# Antibody Fv design against a Hyphomicrobiales DUF6966 domain-containing protein

Target, a DUF6966 domain-containing protein: MPLHPDILRFASALRELETHLCANDAPHWAHHIARCAASIEQSDYYGVERFLGLFGGMGSLNDLILHRNGQMLTTENDELRTLLTRSYEMADALRRERL

Starting Fv, numbered sequentially along each chain: VH: QVQLVQSGAEVKKPGASVKVSCKASGYTFTNYKIHWVRQAPGQGLEWMGWINPYSGDTNYTQMFQGRVTMTRDTSISTAYMEVSRLRSDDTAVYYCARVGFTSSTGTLTIVWGKGTTVTVSS VL: QSALTQPPSASGSPGQSVTISCTGTSSDVEDSVPNSWYQQHPGKAPKLMIYEVSKRASGVPDRFSGSKSGNTASLTVSGLQAEDEADYYCSSGTPDSSEVFGGGTKLTVL

Modelled complex:
Amino acid sequence: MPLHPDILRFASALRELETHLCANDAPHWAHHIARCAASIEQSDYYGVERFLGLFGGMGSLNDLILHRNGQMLTTENDELRTLLTRSYEMADALRRERL
Amino acid sequence: QVQLVQSGAEVKKPGASVKVSCKASGYTFTNYKIHWVRQAPGQGLEWMGWINPYSGDTNYTQMFQGRVTMTRDTSISTAYMEVSRLRSDDTAVYYCARVGFTSSTGTLTIVWGKGTTVTVSS
Amino acid sequence: QSALTQPPSASGSPGQSVTISCTGTSSDVEDSVPNSWYQQHPGKAPKLMIYEVSKRASGVPDRFSGSKSGNTASLTVSGLQAEDEADYYCSSGTPDSSEVFGGGTKLTVL
């Protein structure tokens, strides 16, 4: 059965986020996102819960601020915030639909 | 060399406000978030919230919504946490913590201030 | 409303192993970032020991290890030494980007 459009949109958003993280010296977080995306692409709804779990607590994805050689990456951080907000909203909507 | 130096102890009456400062040194202040955690005497740790020094965005635990304000002044690398309408059960040690990651390794680092004791008594 | 339950105390003799449990009400999410352990000596700020369930923070001896099974995270201190006597707190993130600490466990070295 093909994936639901909302699942496809979420997987695509996660792959965009992964690409941004890889491009900006955050491969550790890119790996976490890639694992979530892979689960979603295989219709494993656990990927939604895995992704949402990345946001809580000290040392979570919310604590990531992109910088290179001590320099703030202003544009890249603004894009990161947009990608994170969009992806979070998609994941939260999918979680609510399952409940 | 990374240090967080917090302001000195405070004694306040119920209904007052307190503003605790946390001056950072040894790193680029806007590269790492500042979290605030408090600990009442003889009690466990309680997370209060964080501020992103780059954007100024904050997130507070729901218990403190409306009573806590976290700010920063990037020109002097200082974060602030203010609690208003103080109650006796706000008596605690208040810690600031710098939280973030090294570049490509993703290693988590947390550097704590030494704490600021706030005593609220009549 | 998440809660993390820790035993209020634990003890062991020098050289032995002690395990401190931390049980939550959250769903079982392996490799979850939020589960961490902090050590606190009297009068001192907390110190990060373990993050992401099982990763040791920089400078933490390998006799400290973390694990998770179901809703329960565990901190194991092997080769127990006198300086390990401290309070230990687990923590977990919440879906609203907050953090919850356990009530703490006082570890006594006998």

All structures and binding outcomes here come from computed models of the complex, not from measurements.

## Trial 1: heavy D57->W, heavy S103->H

Judged against the starting design, the variant with heavy D57->W and S103->H has a looser predicted hold on the target. Heavy D57 in CDR-H2 forms a salt bridge with target R81, whereas tryptophan only rests against it. In CDR-H3, heavy H103 adds packing with target D25, A26, L64 and L66, while heavy T28 loses its hydrogen bond to the target G70 backbone. The lost polar contacts may outweigh the added packing, and the start remains the current lead.

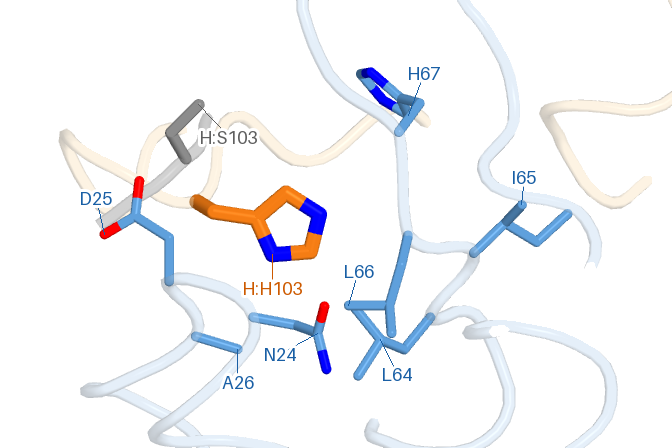
Heavy S103->H beside target D25, A26, L64 and L66, with the old side chain gray, the new one orange and target residues blue. Here and below, any dashes link polar atoms that lie close in one sampled model; some don't hold up in repeat predictions, and the text doesn't count them.

## Trial 2: heavy Y54->L, light V33->D

The predicted outcome of heavy Y54->L with light V33->D is a loss of binding. The heavy Y54 ring lies against target M72 and T74, but leucine reaches only M72. Light D33, like the valine, just grazes target G53, so its charge has no evident partner. The Fv shifts, and heavy T28 and N31 lose their hydrogen bonds to target G70.

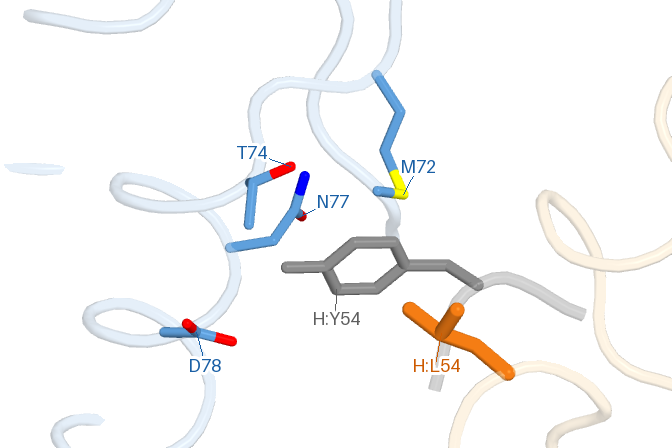
Heavy Y54->L near target M72, T74, N77 and D78.

## Trial 3: heavy N31->D, heavy S103->I

For this binder, heavy N31->D with S103->I greatly hinders predicted binding. Heavy N31 in CDR-H1 leans on target H67 and hydrogen-bonds to the G70 backbone. Aspartate, which lacks the amide's hydrogen-bond donor, only skims them in a shifted pose. Heavy I103 hardly reaches target D25, much like the serine, and offers no visible compensation.

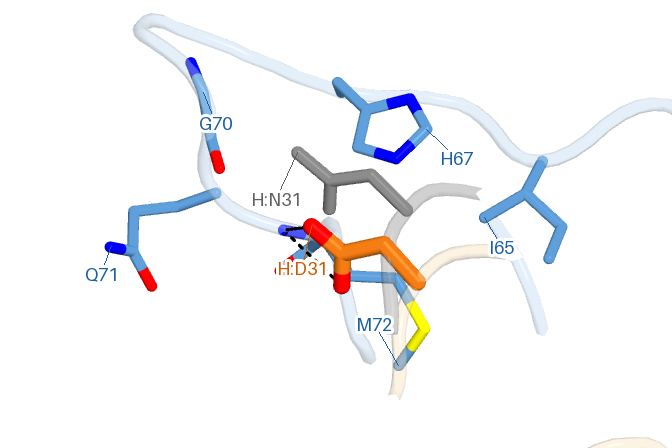
Heavy N31->D among target H67, G70 and M72.

## Trial 4: heavy Y32->I, heavy S104->W, heavy L108->Y

Following heavy Y32->I, S104->W and L108->Y, the Fv is expected to bind much less tightly. Heavy I32 settles against target I65, but heavy W104 finds no stable partner and heavy Y108 mostly gives up the leucine's contact with target G59. The pose moves, pulling heavy N31 off target H67 and G70. The larger rings may fit poorly in CDR-H3.

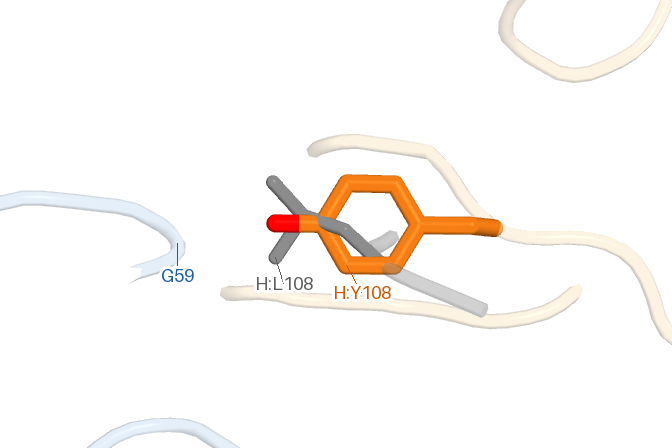
Heavy L108->Y by target G59, with the old binder laid onto the new pose.

## Trial 5: heavy L108->V, light G93->L

With heavy L108->V and light G93->L, the modelled hold is looser than the current lead's. The shorter heavy V108 no longer reaches target G59. Light L93 in CDR-L3 presses on target G57 and S60, where glycine only brushes the loop, but the hydrogen bonds from light E52 to target H28 and from heavy T28 to target G70 disappear. Filling this space may disturb the fit elsewhere.

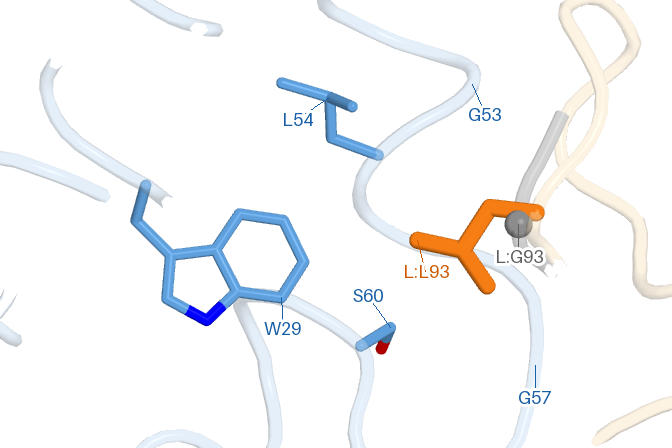
Light G93->L near target G57 and S60, with the old binder superposed on the new pose.

## Trial 6: heavy I110->W, light D28->R, light P95->W

Heavy I110->W, light D28->R and light P95->W result in a predicted loss of binding. Heavy W110 keeps the contact with target M58, and light position 28 stays unengaged. Light W95 lies against target Y88, replacing a hydrogen bond from the proline's backbone. Heavy K33 gains a salt bridge with target D63 but loses packing against N62. These mixed changes do not clearly explain the result.

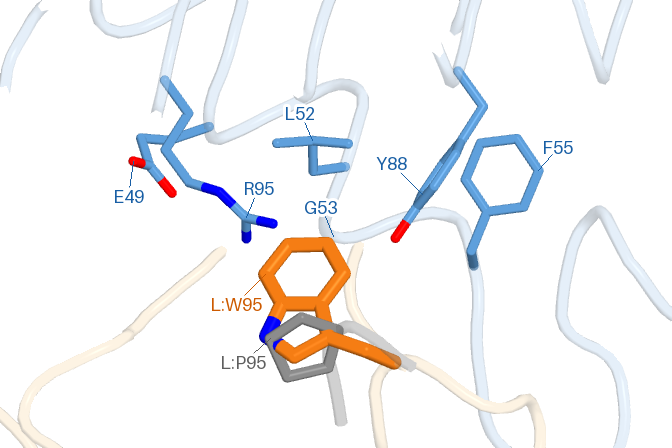
Light P95->W among target F55, Y88 and R95.

## Trial 7: heavy Y32->N, heavy K33->R, heavy L108->I

Combining heavy Y32->N, K33->R and L108->I hinders binding in the prediction. Heavy R33 keeps the lysine's contacts with target N62 and D63 and adds a salt bridge to D63, but it also brings positive charge near target R81. That repulsion could contribute to the accompanying shift in pose. Heavy N32 remains marginal, and heavy I108 still meets target G59.

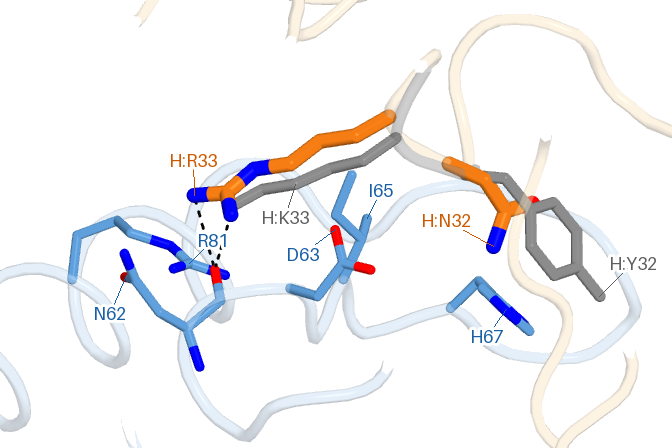
Heavy K33->R and Y32->N near target N62, D63, I65 and R81.

## Trial 8: heavy K33->L, heavy H35->L

After heavy K33->L and H35->L, the Fv is predicted to bind far less tightly. In the current lead, heavy K33 hydrogen-bonds to the target N62 backbone, while heavy H35 bonds to target D63 and touches M58. Leucine side chains cannot make such bonds, which suggests that this loop needs polar partners. The variant cannot be placed reliably, so its contacts are unknown.

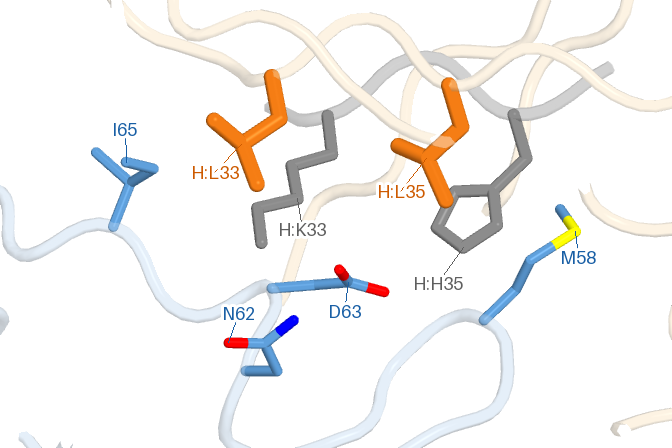
Heavy K33->L and H35->L with target M58, N62 and D63.

## Trial 9: heavy N31->K, heavy K33->L, light E99->V

Against the current lead, heavy N31->K, heavy K33->L and light E99->V give a much looser computed hold. Heavy K31 still engages target H67. Heavy L33 touches target D63 and I65, and light V99 stays against target G57 and M58, but the original hydrogen bonds to the target N62 and M58 backbones are gone. The Fv moves, and heavy F101 leaves target W29. Nonpolar packing seems a poor substitute for those bonds.

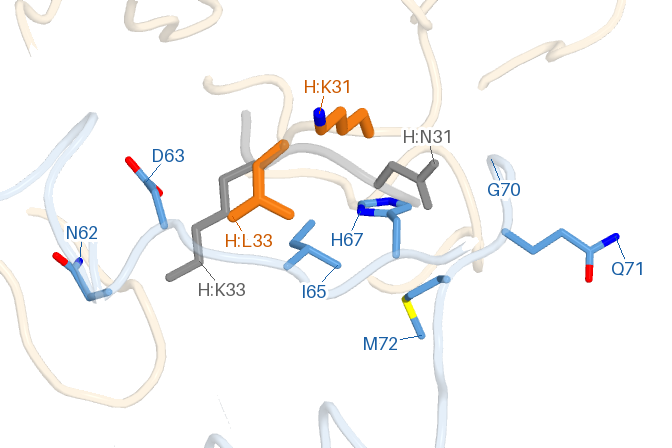
Heavy N31->K and K33->L near target N62, D63, I65 and H67.

## Trial 10: heavy S103->T, light V29->F

The computed outcome of heavy S103->T with light V29->F is no real change in binding. Heavy T103 stays at the fringe, near target D25 and H67. Light F29 drops the valine's contact with target Y46, while light S32 gains a hydrogen bond to the target R50 backbone. These changes may cancel, and the current lead stands.

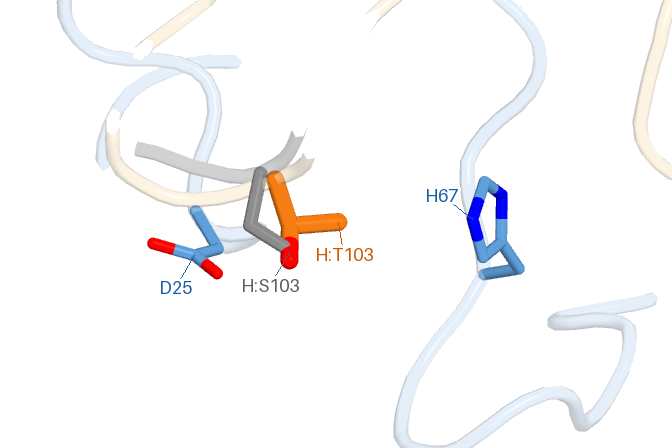
Heavy S103->T beside target D25 and H67.

## Trial 11: light E52->T, light E99->I

Light E52->T with E99->I strongly hinders modelled binding. Light E52 in CDR-L2 hydrogen-bonds to target H28 and H32, whereas the shorter threonine merely grazes target L54. Light I99 preserves packing with target G57 and M58 but loses the bond to the M58 backbone, and the pose changes. Both reach and polarity probably matter, though the trial cannot separate the two swaps.

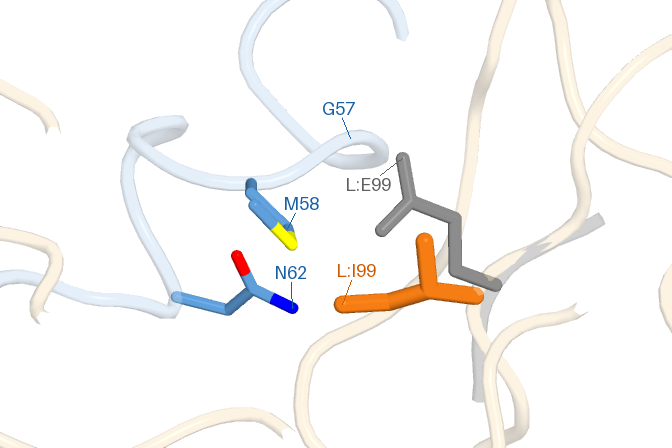
Light E99->I by target G57, M58 and N62, with the old binder laid onto the new pose.

## Trial 12: heavy T28->H, heavy Y54->I, heavy T105->S

Following heavy T28->H, Y54->I and T105->S, binding is expected to be less tight. Heavy H28 loses the threonine's bond to target G70, and heavy I54 keeps target M72 but not T74, as leucine does in trial 2. Heavy position 105 has no lasting contact either way. New packing between heavy S103 and target A26 apparently does not make up the difference.

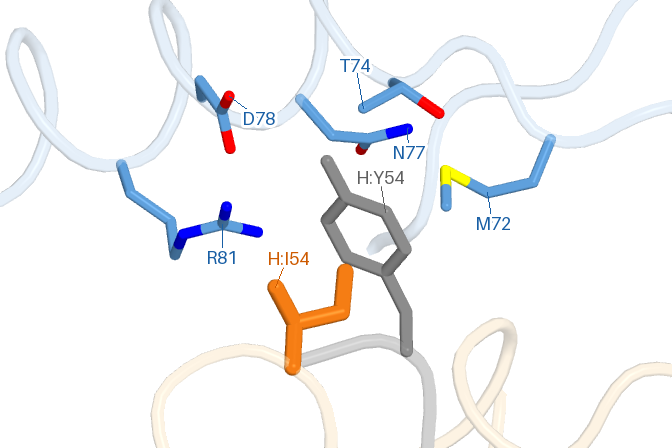
Heavy Y54->I near target M72, T74 and R81.

## Trial 13: heavy T105->I, light G93->S

The variant with heavy T105->I and light G93->S has a looser predicted grip than the current lead. Heavy I105 remains unengaged, and light S93, much like glycine, only skirts target F55, G56 and G57. Heavy H35 gains contact with target G57, while heavy T28 loses its bond to target G70. The contacts offer little explanation.

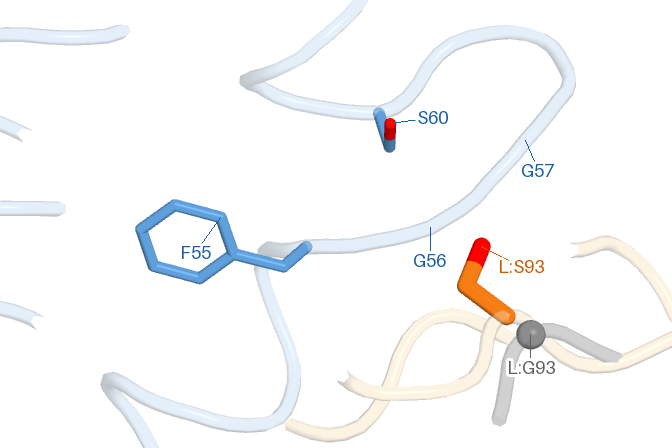
Light G93->S alongside target F55, G56, G57 and S60.

## Trial 14: heavy N31->D, heavy T102->L

The outcome of heavy N31->D with T102->L is a predicted gain in binding. Heavy T102 has no stable partner, but leucine lies against target I65 and H67. Heavy D31 exchanges target H67 and G70 for M72, and heavy T28 also lets go of G70. Nearby, heavy Y32 closes on target I65, and heavy F101 forms a backbone-to-backbone hydrogen bond with target D63.

Since heavy N31->D also appears in the large loss of trial 3, nonpolar cover for target I65 is a plausible reason for the gain, although neither swap is tested alone. Both carry forward into the current lead.

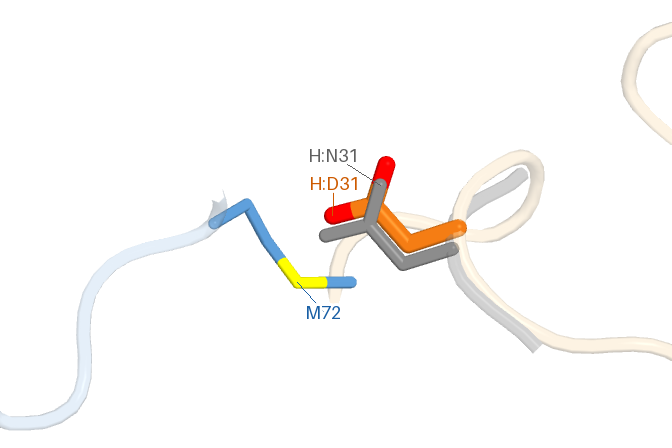
Heavy N31->D beside target M72, with the old binder superposed on the new pose.

## Trial 15: light K55->R, light P95->S, light S98->T

For this binder, light K55->R, P95->S and S98->T together help predicted binding. Unlike the lysine, light R55 reaches target H28, lying against it and forming a hydrogen bond. Light S95 keeps the backbone bond that proline now makes to target R95 and adds one through its hydroxyl, while neighboring light D96 gains a salt bridge with that arginine. Light T98 preserves the backbone pairing with target G57. Better polar matching at target H28 and R95 may explain the gain, and all three swaps join the current lead.

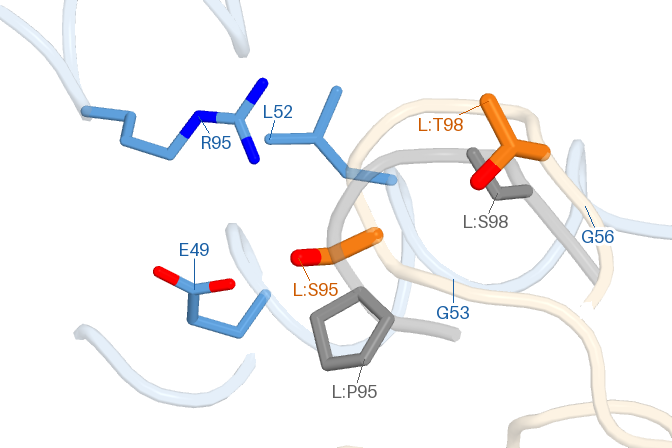
Light P95->S and S98->T near target G53, G56 and R95.

## Trial 16: heavy Y54->F, heavy S104->Q, light T94->V

After heavy Y54->F, heavy S104->Q and light T94->V, the Fv is expected to bind less tightly. Heavy position 54 now only brushes target T74 and D78 with either ring. Heavy Q104 trades contact with target H67 for R68 and a bond to the N69 backbone. Light V94 stays peripheral, but the salt bridge between light D96 and target R95 breaks, a possible source of the loss.

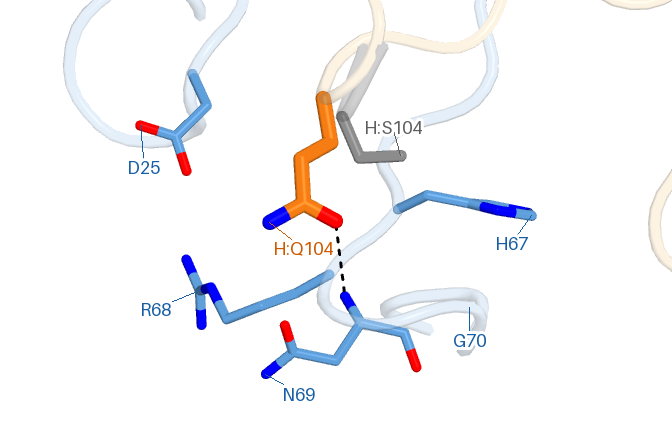
Heavy S104->Q among target H67, R68 and N69.

## Trial 17: heavy G106->D, light S97->N

With heavy G106->D and light S97->N, the modelled hold is neither firmer nor looser than the current lead's. Heavy D106 gains contact with target H28. Light N97 gives up the serine's packing with target F55 and its bond to Y88, instead bonding to target N62 and resting against Y88. The exchange appears even, and neither swap is kept.

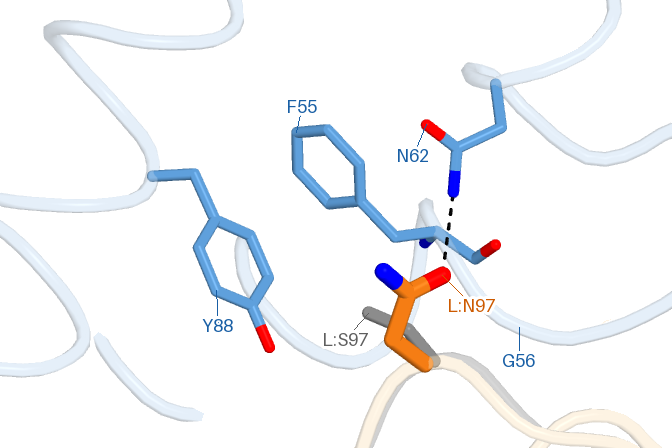
Light S97->N with target F55, N62 and Y88.

## Trial 18: light P34->L, light G93->S

Light P34->L with G93->S produces a computed loss of binding. Light L34 adds target L54 to the proline's contact with S60, while light S93 makes only glancing contacts. The heavy chain gains packing around target G57 and M58, but light T98 loses its backbone pairing with G57. Extra bulk may push CDR-L3 out of register, and the current lead is unchanged.

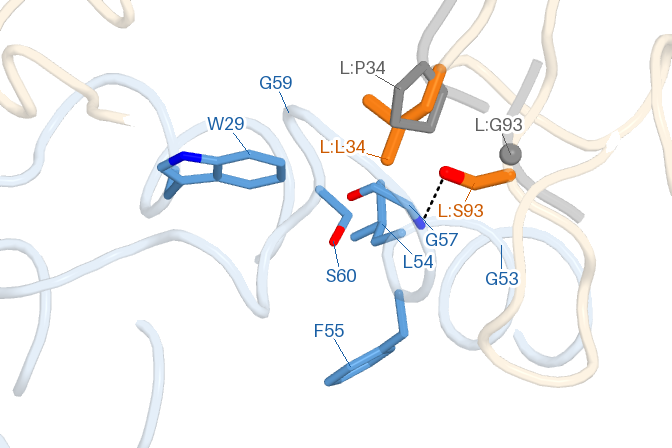
Light P34->L and G93->S near target L54, G57 and S60.

## The resulting design

The best design is that of trial 15, with far better predicted binding than the start and a confidently modelled interface. It carries heavy N31->D and T102->L, plus light K55->R, P95->S and S98->T.

Final Fv: VH: QVQLVQSGAEVKKPGASVKVSCKASGYTFTDYKIHWVRQAPGQGLEWMGWINPYSGDTNYTQMFQGRVTMTRDTSISTAYMEVSRLRSDDTAVYYCARVGFLSSTGTLTIVWGKGTTVTVSS VL: QSALTQPPSASGSPGQSVTISCTGTSSDVEDSVPNSWYQQHPGKAPKLMIYEVSRRASGVPDRFSGSKSGNTASLTVSGLQAEDEADYYCSSGTSDSTEVFGGGTKLTVL

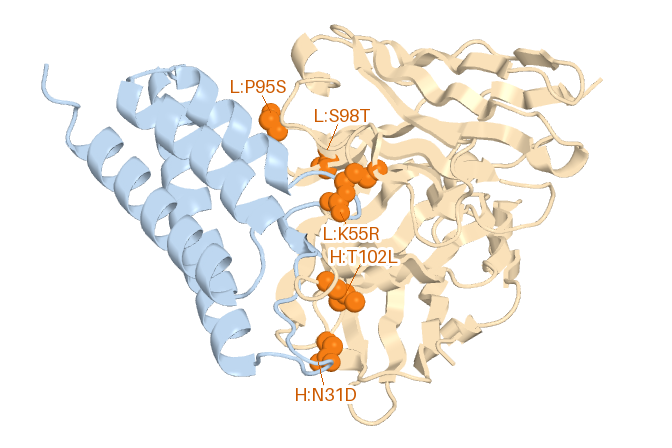
The whole final complex, with the target pale blue, the binder pale orange and side chains that differ from the start as orange spheres.

## What this target wants from a binder

The predictions favor mixed chemistry around the target loop from G57 to D63. Nonpolar and aromatic side chains (heavy V37, V99 and W112, and light Y38) surround target M58, and heavy L108 covers G59. Heavy K33, heavy H35, light E99 and the light T98 backbone supply the hydrogen bonds.

Along target D63 to H67, the models favor a CDR-H3 that pairs backbone with backbone, with hydrophobic heavy F101 and L102 followed by a small, polar S103. On the light chain, they favor the long polar side chains of E52 and R55 at target H28, and the hydroxyl of light S95 and acid of light D96 at target R95.

Because the swaps come in groups, the cautions are inferences. The predictions disfavor nonpolar replacements for heavy K33, heavy H35 or light E99, and shortening light E52. Every trial that replaces heavy Y54, heavy L108 or light G93 also lowers predicted binding. Added bulk is generally disfavored when it costs a salt bridge or a hydrogen bond to the target's G57 to D63 loop.